Substitutions in a minibinder against a Chloroflexota protein

The binder covers a helix on the target's surface, together with neighbouring strands and loops. The target is a pyridoxamine 5'-phosphate oxidase N-terminal domain-containing protein from Chloroflexota, and the binder has 65 residues forming three helices and a tail.

Target sequence: MSRRRNPARWRAIEARLSRESTIWLATVRADGRPHLVPLWYVWLDEKLYVCTGSRTQKYTNMYNNQNVALALPDAANVVVIEGEAHTAGRALVESLAEHFYHKYEWDFRYDETADWRLIEITPFKIMAWGDGYDGQEGIRVW

Starting binder: MTQEEKEAFMDEFFEVMGLHEAALAAGRDDAETQRLRARQNALYKELGDNPELMAEHDKYESRSH

A model of the two together, with the target as the first chain:
């Protein structure tokens, strides 16, 4: 809804999501403590994709509690996302692997350092403020 | 807990989670899939209730890409 009321602002937010190299991901541990790490990501079709090893804290956290928050690194030009994390559908794996390769020269299908899982994060709230933004609260993606 | 007991817990925890994930990916909802879900939930609760297991779980990090 906010994106339809303010399309230039939404295009600016999407442009930043497309070009940034890293994002901070917050997940919830089994004991309720937050876990916060930076990682690579792809923004595609209004969803955010990350790759995690299946034997990691962040994978455990997202598998058992799908609520996540994310933030781009620039604290002066803020983008904050709240969303739900789910294992990406198998049909997306080849396409997303190509997007990760194009962005990072890295293909998770062939990296033997971990048992990589592709995670799809569906935003339900995006907030942005700073230079070039109106300081409005979140936007609904659906 | 001994170190061996903590490691055995972690091995079962990741194995059960992986088996449950594979069953869901295959579209299964049979009795074995339901048993895996229940076991995974029980292990997850035990992990969260046990500071020694949480400390062991904290060791499971990978390089972020």

Every structure and effect described here comes from a computer model, not from measurement. Each step alters the working design, the best binder so far, beginning with the starting sequence.

1. Problem: What does Y44F+D58E do? Solution: Predicted binding is unchanged. Without its hydroxyl, the helix 2 ring still rests on target A30 and N64 and adds T60. In helix 3, glutamate keeps the salt bridge to target R33 but loses the one to R29.

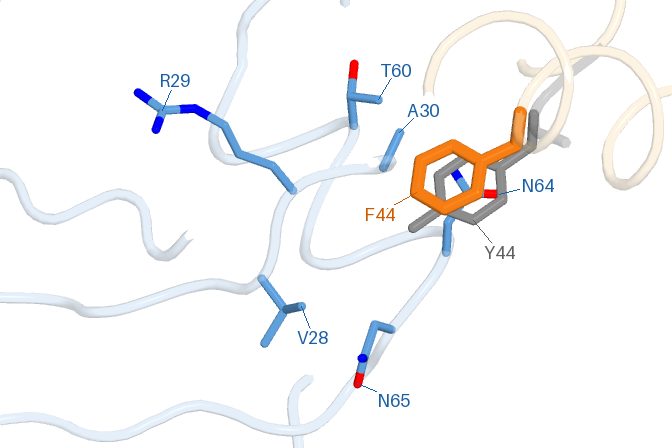
Y44F is shown near target A30, T60 and N64, with the old side chain gray, the new one orange and target residues blue. Dashes in these pictures mark polar contacts in a single prediction; some don't hold up in repeat predictions, and the text doesn't count them.

2. Problem: How does H65Y, at the tail's tip, fare? Solution: It performs about the same in silico. Tyrosine stays against target W40 but gives up the backbone hydrogen bond there and the packing with W106 and W116, suggesting that these contacts are dispensable here.

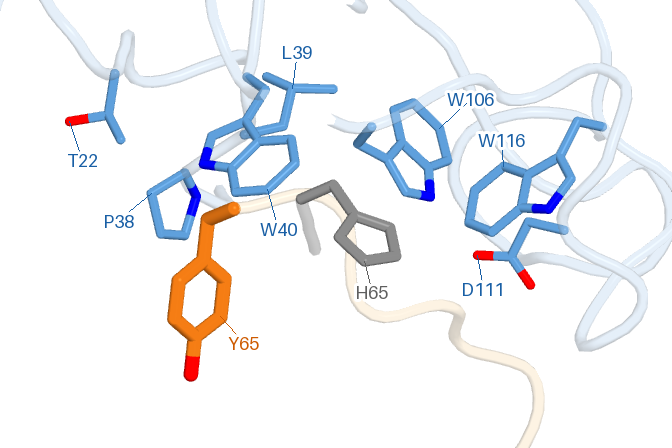
H65Y appears beside target W40, W106 and W116.

3. Problem: What follows from M54I+H65F? Solution: Predicted affinity holds level. In helix 3, isoleucine keeps methionine's contact with target D31 but not R29. Phenylalanine only grazes target W40 and W106, again suggesting little dependence on the last side chain.

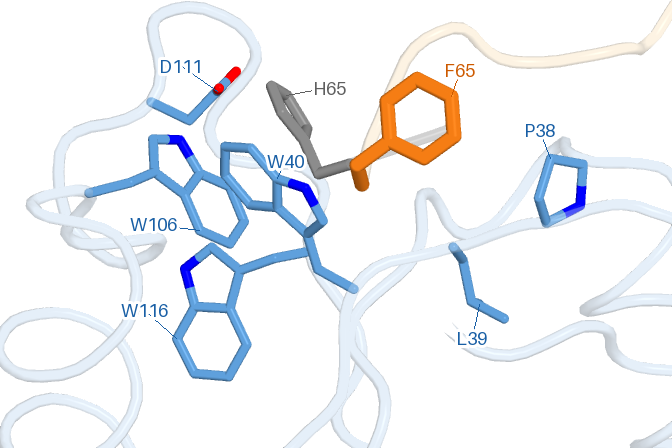
H65F is drawn with target P38, L39, W40 and W106.

4. Problem: Does L24R+D58E alter the prediction? Solution: Modelled binding stays much the same. Binder L24, in helix 1, only brushes target Y63, and arginine finds no lasting partner. Binder E58 again keeps the salt bridge to target R33 while losing R29.

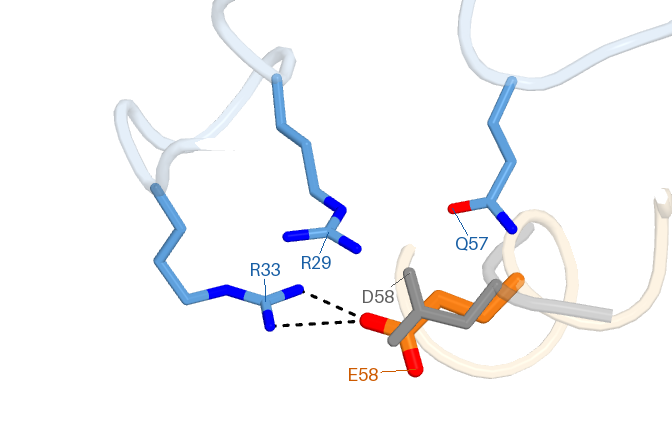
D58E is shown with target R29, R33 and Q57.

5. Problem: What is the effect of F13W+G48L? Solution: Predicted affinity is far lower. In helix 1, tryptophan trades packing against target T60 for a hydrogen bond, while leucine in helix 2 presses on target A30 and D31, which glycine hardly reaches. Binder E21 loses its salt bridge to target R117. The added bulk may shift the helices, though neither substitution is tested alone.

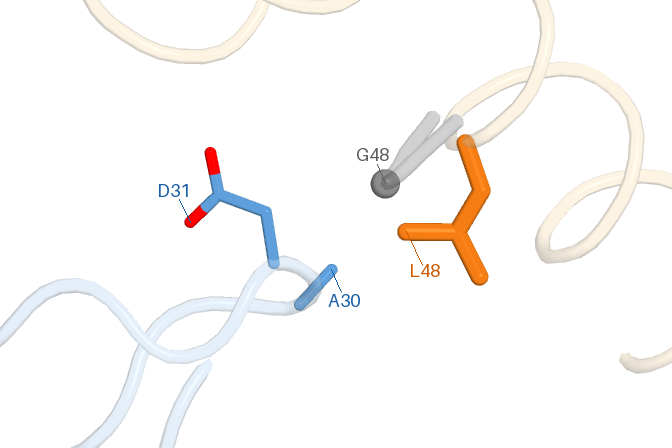
G48L appears next to target A30 and D31.

6. Problem: What happens with A25P in helix 1? Solution: By the model, the variant is about as likely to bind. Only a faint contact with target R90 disappears. Proline usually strains a helix, but this peripheral position seems to tolerate it.

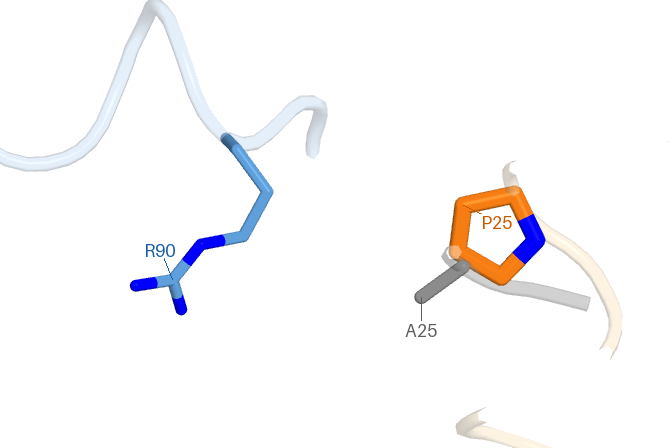
A25P is drawn with target R90.

7. Problem: How does E61L, in the tail, compare? Solution: It underperforms severely in silico, and the model cannot place the binder reliably. The original glutamate only skims target H35, T56 and Q57, so its contacts do not explain the drop. Leucine may simply suit these polar surroundings poorly.

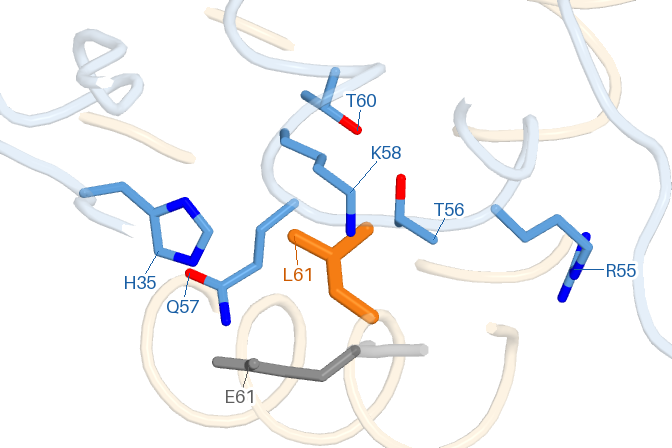
E61L is laid onto the earlier design's pose, near target H35, T56, Q57 and K58.

8. Problem: What comes of M17F in helix 1? Solution: Predicted binding is essentially unchanged. Like methionine, the ring lies against target T60 and Y63, but it meets N64 in place of Y59. This patch appears to accept either hydrophobic side chain.

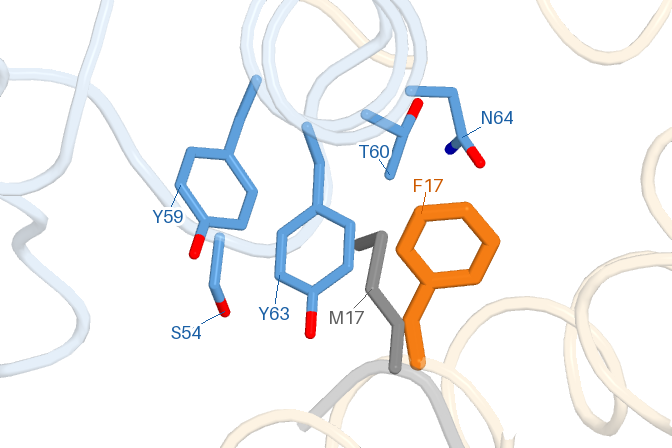
M17F is shown among target Y59, T60, Y63 and N64.

9. Problem: What does E21Q+R63W do? Solution: The pair outperforms the start in silico and becomes the working design. Glutamine in helix 1 retains target Y63 but loses the hydrogen bond to Y59 and the salt bridge to R117. At tail position 63, neither arginine nor tryptophan holds a consistent contact, so the contacts leave the gain unexplained.

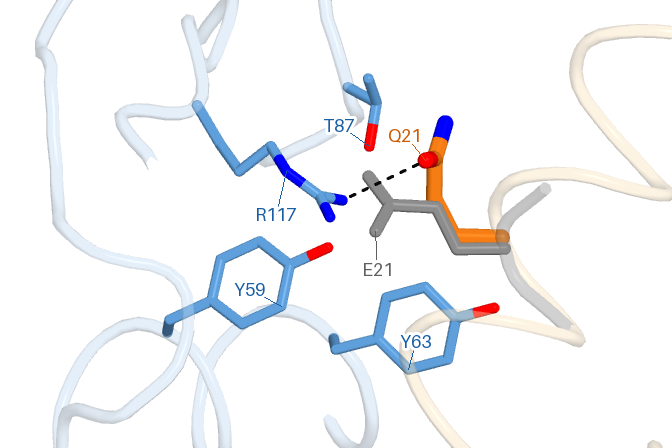
E21Q appears with target Y59, Y63 and R117.

10. Problem: How does H57N in helix 3 fare? Solution: Predicted affinity is similar. Histidine sits against target Q57 and T60 and hydrogen-bonds to the latter, whereas the smaller asparagine scarcely reaches either. Those interactions apparently contribute little.

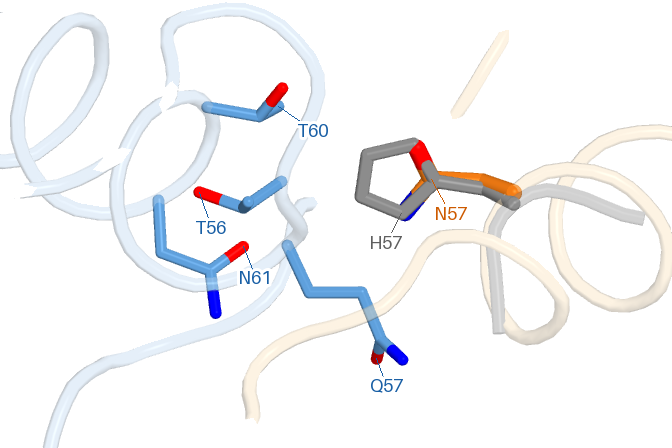
H57N is drawn beside target Q57 and T60.

11. Problem: What follows from Q40H in helix 2? Solution: Predicted binding is improved, and the substitution is carried forward. Histidine preserves the hydrogen bond to target N64 and adds packing against Y63. A polar ring probably suits this spot because it can do both jobs.

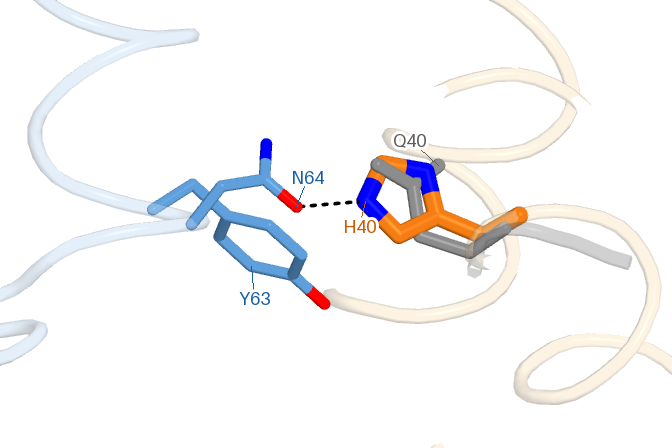
Q40H is shown with target Y63 and N64.

12. Problem: What is the effect of Y44L+Y60F? Solution: The variant is less likely to bind, by the model. Leucine keeps target N64 but loses A30, and binder E61 loses a hydrogen bond to target H35. In the tail, phenylalanine preserves tyrosine's packing with target R55 and backbone bond to Q57. Losing the ring at binder position 44 is a plausible cause, though it is not isolated.

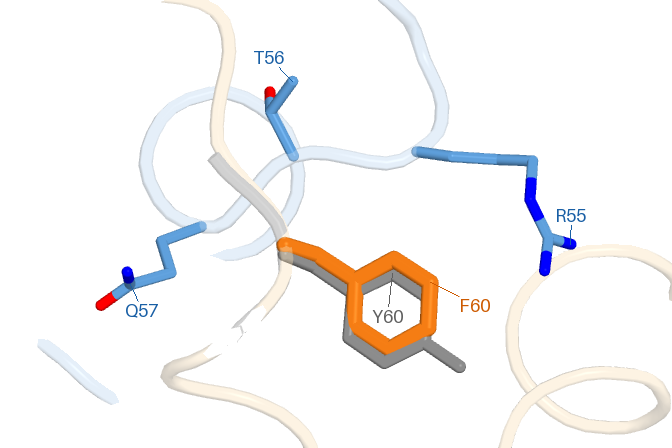
Y60F appears alongside target R55, T56 and Q57.

13. Problem: Does F14L in helix 1 alter the prediction? Solution: It roughly matches the working design in silico. Leucine leans on target R55 as phenylalanine does, while hydrogen bonds rearrange around the start of the tail. An aromatic ring seems unnecessary here.

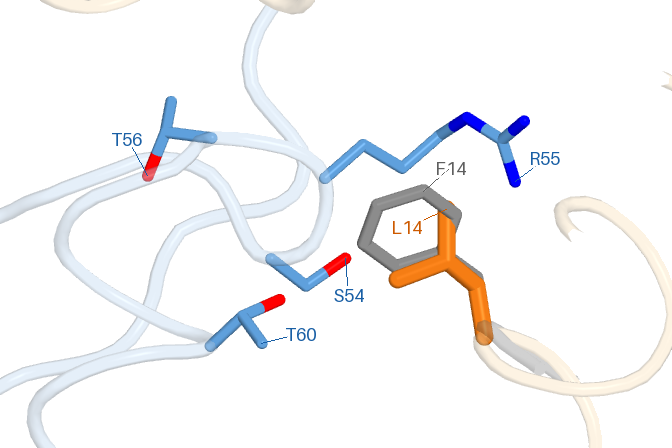
F14L is drawn near target R55 and T60.

14. Problem: What happens with D11Q+Q21V, both in helix 1? Solution: Predicted binding is reduced. Neutral glutamine cannot replace the salt bridge from binder D11 to target R55. Valine still touches target Y63, but the backbone hydrogen bond with it is gone. Either loss could be responsible.

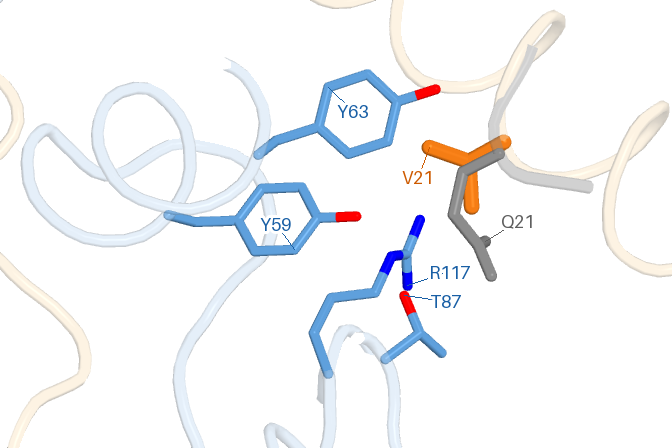
Q21V is shown near target Y59, Y63 and R117.

15. Problem: How does M17P+Y60N compare? Solution: Predicted affinity is much lower. Proline keeps only target Y63 of methionine's partners, and binder H20 and Q21 lose their hydrogen bonds with that tyrosine. Asparagine gives up the packing with target R55 and the backbone pairing with Q57. Proline may distort the binding face of helix 1, but the tail substitution could also contribute.

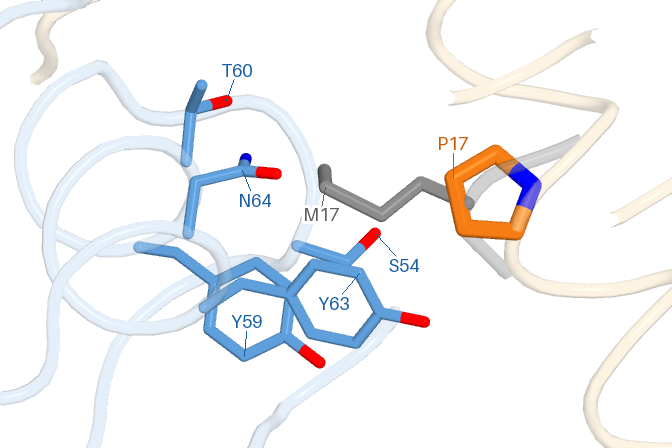
M17P appears with target Y59, T60 and Y63.

16. Problem: What comes of Q21E+S64T? Solution: Predicted affinity is higher, and both substitutions enter the working design. The restored glutamate regains its hydrogen bond to target Y59 and salt bridge to R117. Where serine has no stable partner, threonine nestles against target W40 and pairs with its backbone. Binder E61 also gains contacts with target V37 and K58, so helix 1, the tail or both may account for the gain.

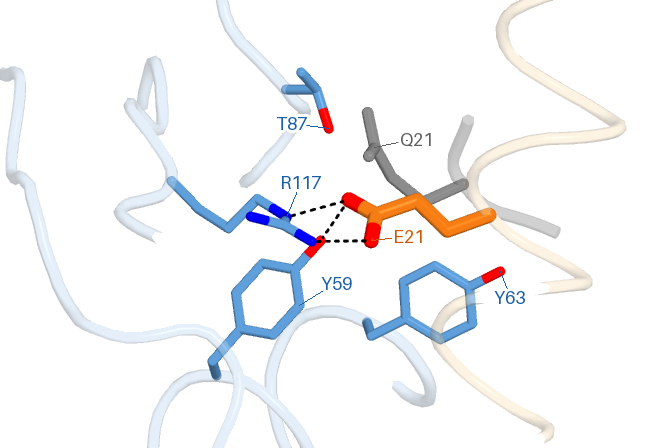
Q21E is drawn with target Y59, Y63 and R117.

17. Problem: What does F13Y+E61D do? Solution: Predicted binding is about the same, so the working design stands. Tyrosine stays against target T60 and adds a hydrogen bond to N64. The shorter aspartate keeps target H35 and bonds to Q57, but loses V37 and the K58 salt bridge. Gains and losses may offset each other.

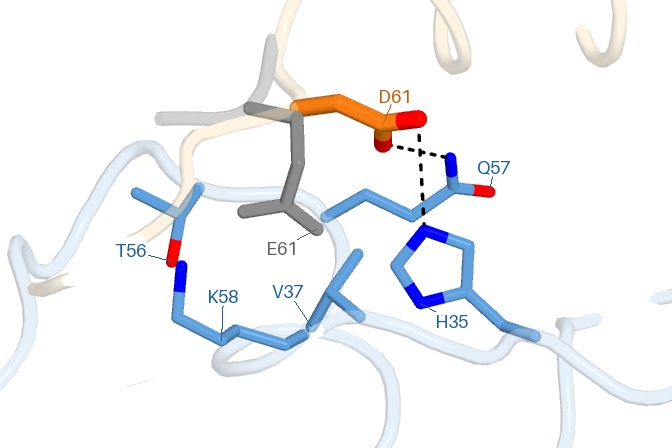
E61D is shown among target H35, V37, Q57 and K58.

The best design overall comes from step 16. It differs from the start by Q40H+R63W+S64T and far outperforms it in silico, with a confidently predicted interface.

Final binder: MTQEEKEAFMDEFFEVMGLHEAALAAGRDDAETQRLRARHNALYKELGDNPELMAEHDKYESWTH

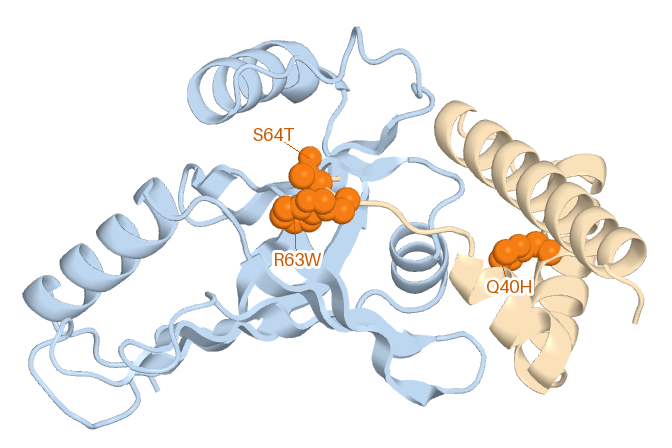
The final complex shows the target in pale blue and the binder in pale orange, with side chains that differ from the start as orange spheres.

What does this target want from a binder? The predictions favor hydrophobic cover over target Y59, T60 and Y63, supplied by phenylalanine or tyrosine at binder position 13 and methionine or phenylalanine at 17. Binder H40, which reaches target Y63 and N64, is the only gain traced to a single substitution. An aromatic ring at binder position 44 appears preferable beside target A30.

Around this patch, the favored design meets target arginines with acids: binder D11, E21 and D58 pair with target R55, R117 and R29, respectively, although glutamine is also workable at binder position 21. Its tail lies along the target, with binder E61 at target H35 and K58, binder W63 now against target T22, P38 and L39, and binder Y60 and T64 pairing with the backbone of target Q57 and W40.

The predictions favor keeping an acid at binder position 61 and avoiding leucine there. They also argue against the added bulk of F13W+G48L and the lost contacts of M17P+Y60N, Y44L+Y60F and D11Q+Q21V, each judged only as a pair.